How can a small protein grip a surface where greasy side chains sit among charged and polar ones? It has to cover hydrocarbon without stranding groups that would otherwise bond to water. That is the problem a 79-residue minibinder faces on this helix-turn-helix domain protein from Lancefieldella parvula. Nothing here has been assayed; all structures and effects on binding are a model's predictions.

Target sequence: MKGNSLGETIYSLRHSKGLTQEQLAEGICSPVSLSRIENGRQMPSKVILDALLSRLGASTYQLCDVFYQSDCQRSFNEITRRASLLIETGKIQQGLSLLESLDKNDASHALERQSVLLIQAAAQLKQNKDPEDSYVKLYEALELTKPHIDLSDFRHELLSPIEAEIIGLMVVALQQKEARIKAIRVGEELARNLSDQQSSSNDFMVVRINLEVNISSCLDLEGRFEEAAQHAYLARDLSIESHEQILLPVIFYLIGRSEFRSGNIEKARSIMQTIIPYMELIGQHDNAEMVRAFVEENLSA

Starting binder: MTENQLVDQLVDFGIEYLKENPGVDAEELIEELRREARRRIEENGDFDEEEVMRRVLAYLYQFMMSENRAKGRRLFFFL

## Trial 1: Position 24

Is V to F at position 24, where a loop valine grazes target F67, worth keeping? No, predicted binding declines, and the starting design remains the running best. The variant cannot be placed reliably on the target, so no contacts explain the loss.

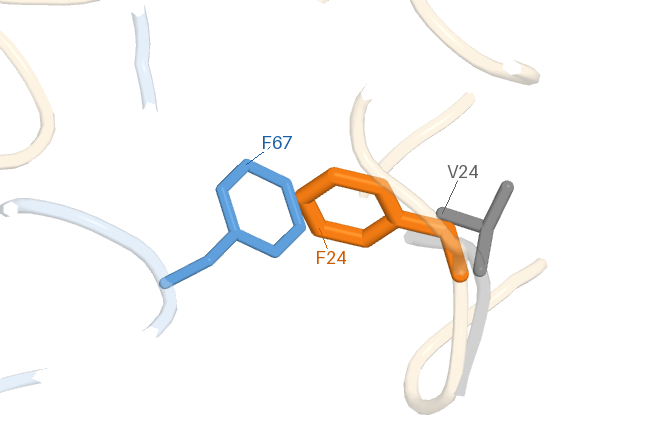
V to F at position 24, overlaid on the earlier pose near target F67, with the old side chain gray, the new orange and target residues blue. In every panel, a dashed line is a polar contact in that particular model; some don't hold up in repeat predictions, and the text doesn't count them.

## Trial 2: Positions 8 and 68

Which way, if any, do D to R at position 8 and N to L at position 68 move binding? The helix 1 aspartate touches target L158 and Q198, hydrogen-bonding to the latter's backbone; the helix 3 asparagine brushes target V66, Q69 and N77.

Predicted binding moves upward, and both swaps are kept. The arginine retains only L158, the leucine brushes the same neighbours, and binder K19 gains a hydrogen bond to target S200. Leucine may stabilize the helix, but neither swap is tested alone.

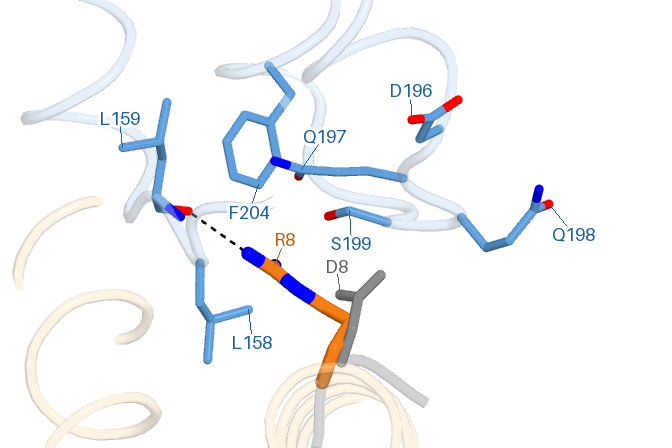
D to R at position 8, near target L158, Q198 and S199.

## Trial 3: Position 61

Does Y to P at position 61 weaken the binder? This helix 3 tyrosine lies against target Q62, D65, V66 and L111, hydrogen-bonding to D65.

No, it is predicted to be far stronger, and proline joins the running best. Its ring meets target L63 and L111, while binder Y59 gains a hydrogen bond to target K146 and binder F63 reaches target S160. Proline usually strains helices, but shedding bulk may let this one seat better.

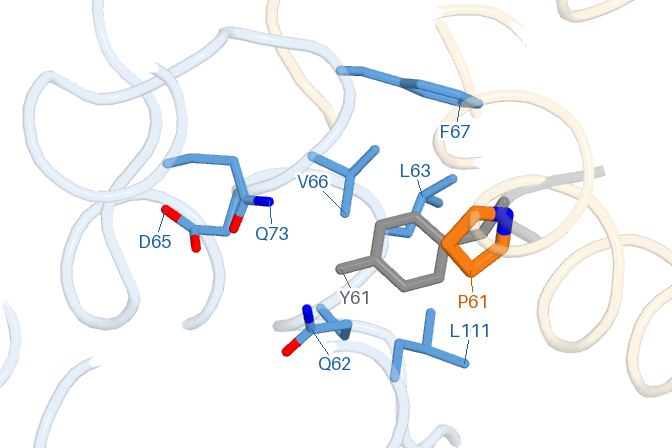
Y to P at position 61, near target L63, D65 and L111.

## Trial 4: Positions 26 and 77

Are A to Y at position 26 and F to Q at position 77 worth adopting? The helix 2 alanine skims target C64 and Y68; the phenylalanine, in the binder's tail, nestles among target A122, L125, K126, L169 and V172.

Not especially; computed binding barely changes, and neither stays. The tyrosine meets target L13 and L63, while the glutamine touches target L247 and bonds through its backbone to E88 and K126. The binder shifts, so new contacts may offset lost ones.

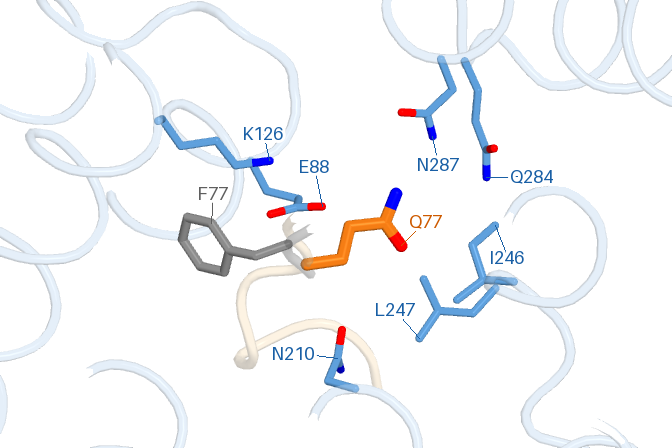
F to Q at position 77, near target E88, K126 and L247.

## Trial 5: Position 76

Where does F to W at position 76 take binding? This tail phenylalanine rests on target V206, I246 and L247, its backbone bonded to K126.

Predicted binding stays put, so phenylalanine remains. Tryptophan keeps that packing and adds target E88, I209 and N210, but loses the K126 bond, perhaps an even trade.

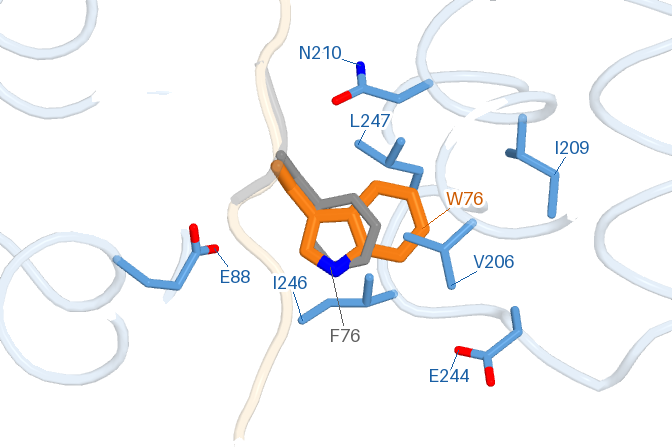
F to W at position 76, near target V206, I246 and L247.

## Trial 6: Positions 69 and 70

Do R to Q at position 69 and A to G at position 70 make a weaker binder? Where helix 3 ends, the arginine only grazes target I162, and the alanine target D203.

No, the model predicts a stronger one, and both swaps carry forward. The glutamine touches target N77 and hydrogen-bonds to S115; the glycine has no lasting contact. A neutral amide may suit this polar spot, or flexibility may help the tail settle.

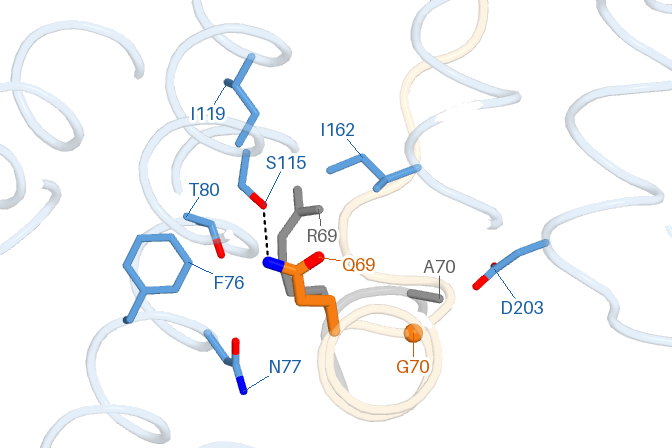
R to Q at position 69 and A to G at position 70, near target N77, S115 and D203.

## Trial 7: Position 63

Would F to W at position 63 be worth keeping? The helix 3 phenylalanine sits against target S160, P161 and F204.

No, modelled binding declines. Tryptophan adds target L158 and L159, but binder M65 and L68 lose contact with target V66 and Q69 respectively. The larger ring may nudge the helix out of place.

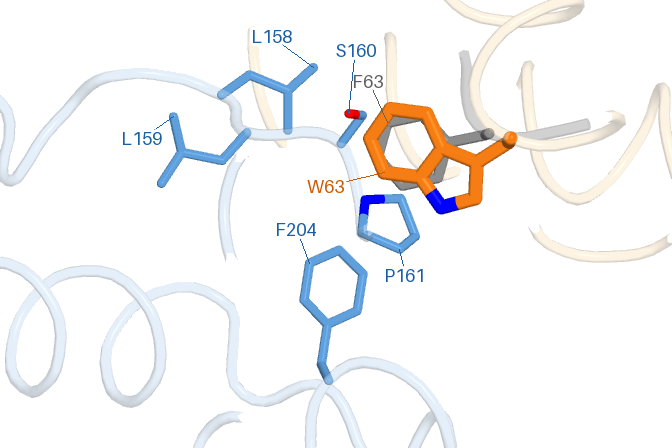
F to W at position 63, near target L158, P161 and F204.

## Trial 8: Positions 59 and 71

In what direction do Y to I at position 59 and K to L at position 71 move binding? The helix 3 tyrosine hydrogen-bonds to target K146 and the L158 backbone; the loop lysine touches target N202 and forms a salt bridge with E244.

Steeply downward, the model predicts. The isoleucine contacts target L158 and S160, while the leucine merely skims the surface. Neither side chain can replace the polar bonds, a likely cause, though the blame cannot be divided.

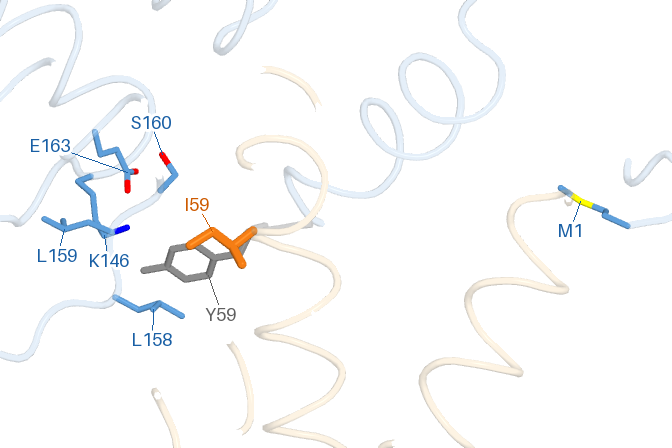
Y to I at position 59, near target K146, L158 and S160.

## Trial 9: Positions 58 and 62

Do A to K at position 58 and Q to N at position 62 weaken binding? In helix 3, the alanine has no stable target partner; the glutamine touches target L111 and T145 and hydrogen-bonds to S160.

Yes, predicted binding is far weaker. The lysine finds no partner either, and the asparagine keeps only L111. The shorter amide probably cannot reach S160, although the added charge may also matter.

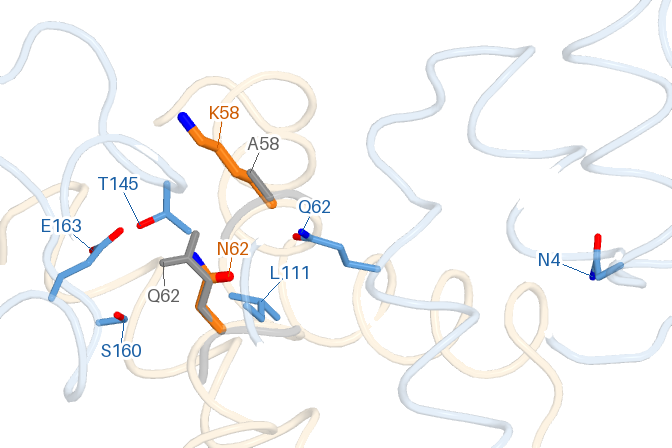
A to K at position 58 and Q to N at position 62, with target L111, T145 and S160.

## Trial 10: Positions 60 and 64

Are L to T at position 60 and M to T at position 64 worth keeping? Both helix 3 residues lean on target F67, and the methionine also on V66.

No, computed binding declines. The threonine at 60 meets target L63 instead, while that at 64 keeps both partners. Small, polar and branched near the backbone, threonine plausibly suits neither this greasy patch nor the helix.

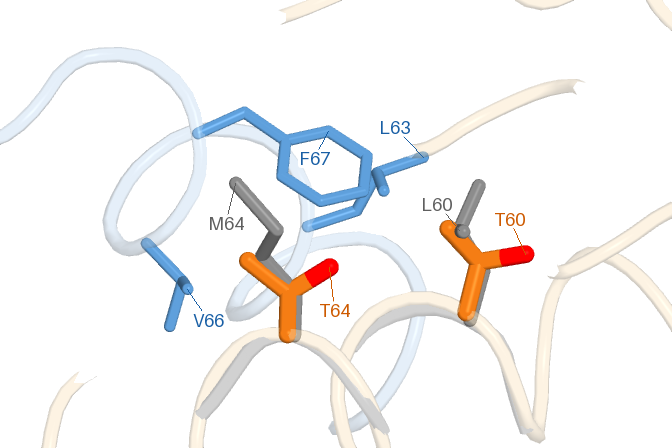
L to T at position 60 and M to T at position 64, near target L63, V66 and F67.

## Trial 11: Positions 73 and 74

Which way does binding go with R to F at positions 73 and 74? In the tail, the first arginine touches target T80, R81 and I119 and pairs with E165; the second touches target V206.

Neither way, by prediction, so the arginines stay. The binder repositions, setting the first ring against target E165, V206 and V207 and the second against S84, I87, I119 and A122. New hydrophobic packing may repay the lost salt bridge.

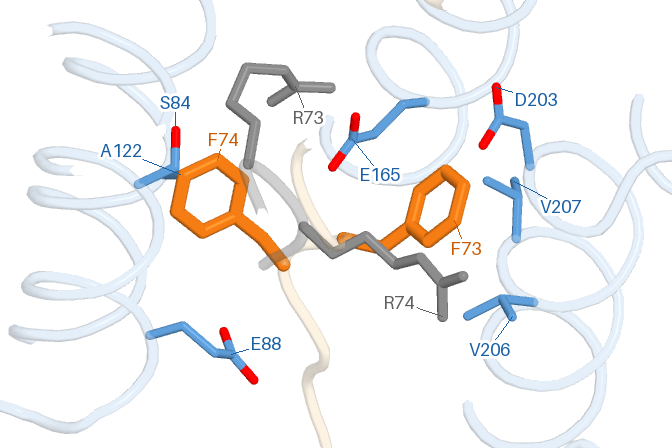
R to F at positions 73 and 74, with the old binder overlaid on the new pose near target S84, E165 and V206.

## Trial 12: Position 64

Does M to I at position 64, where methionine spans target V66 and F67, weaken the binder? No, predicted binding is essentially unchanged, and methionine stays. Isoleucine holds only V66, suggesting that the F67 contact is dispensable when this side chain remains hydrophobic.

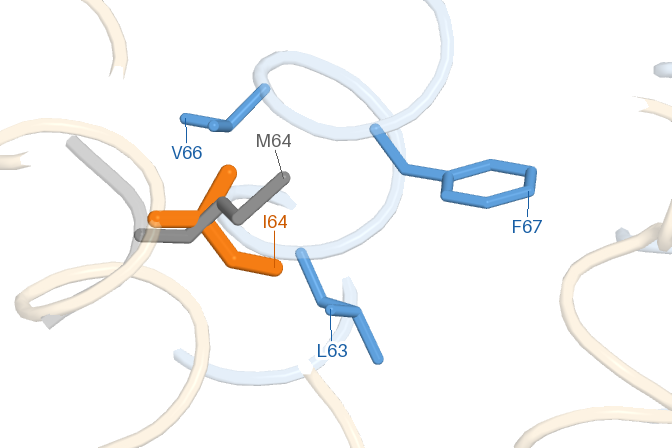
M to I at position 64, near target V66 and F67.

## Trial 13: Positions 18 and 66

Would L to I at position 18 and S to A at position 66 be worth adopting? The helix 1 leucine touches target F67; the helix 3 serine touches target P161 and hydrogen-bonds to D203.

Not especially; expected binding barely changes, and neither is kept. Both packing contacts survive. The D203 bond disappears, perhaps offset by a new one from binder L79's backbone to target S217.

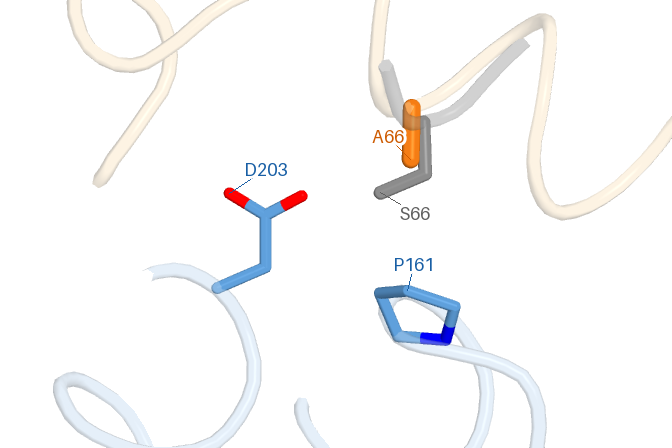
S to A at position 66, near target P161 and D203.

## Trial 14: Positions 29 and 72

In what direction, if any, do L to P at position 29 and G to S at position 72 move binding? The helix 2 leucine rests on target F67; the loop glycine brushes target R81 and S84.

Predicted binding holds level, leaving the running best unchanged. Proline still meets F67 and serine settles against R81, so preserved contacts may explain the tolerance.

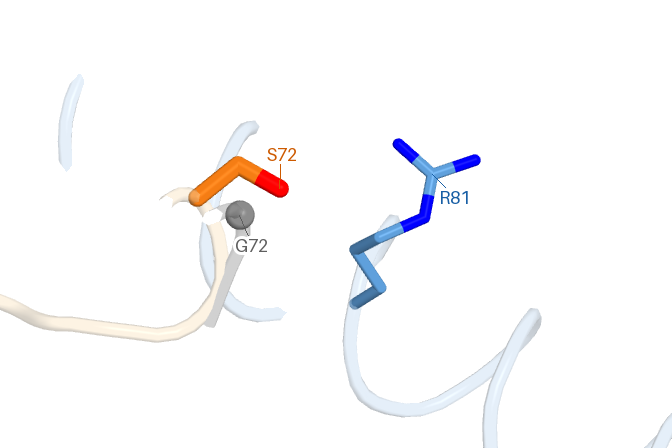
G to S at position 72, near target R81.

## The overall best

The best design combines the swaps from trials 2, 3 and 6. It has a confidently modelled interface and is predicted to bind far better than the start.

Its sequence: MTENQLVRQLVDFGIEYLKENPGVDAEELIEELRREARRRIEENGDFDEEEVMRRVLAYLPQFMMSELQGKGRRLFFFL

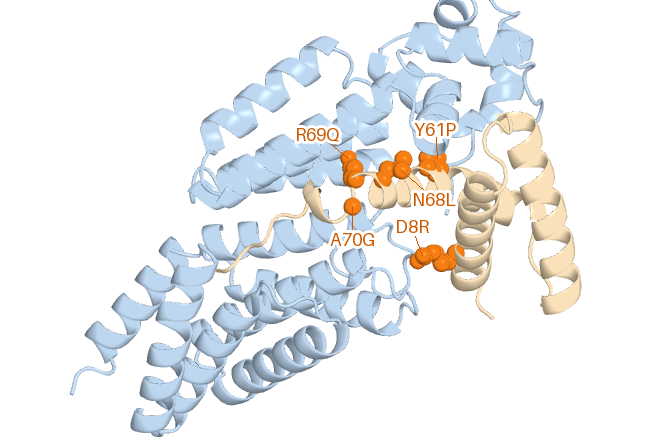
The final complex, with the target pale blue, the binder pale orange and side chains that differ from the start as orange spheres.

The binder's helix 3 and tail carry most of the interface. The predictions favor compact proline over tyrosine at position 61 and phenylalanine over tryptophan at 63. From paired swaps, they also favor arginine at 8, leucine at 68, glycine at 70, hydrophobic side chains at 60 and 64, and polar groups that reach their partners: binder Y59, Q62, Q69 and K71. The tail lays aromatic rings at 76 to 78 on hydrophobic target surfaces, though the swaps tried at 76 and 77 are tolerated. The changes to avoid, on these predictions, are phenylalanine at 24, extra bulk at 63, threonines at 60 and 64 together, and shortening or removing the bonding groups at 59, 62 and 71.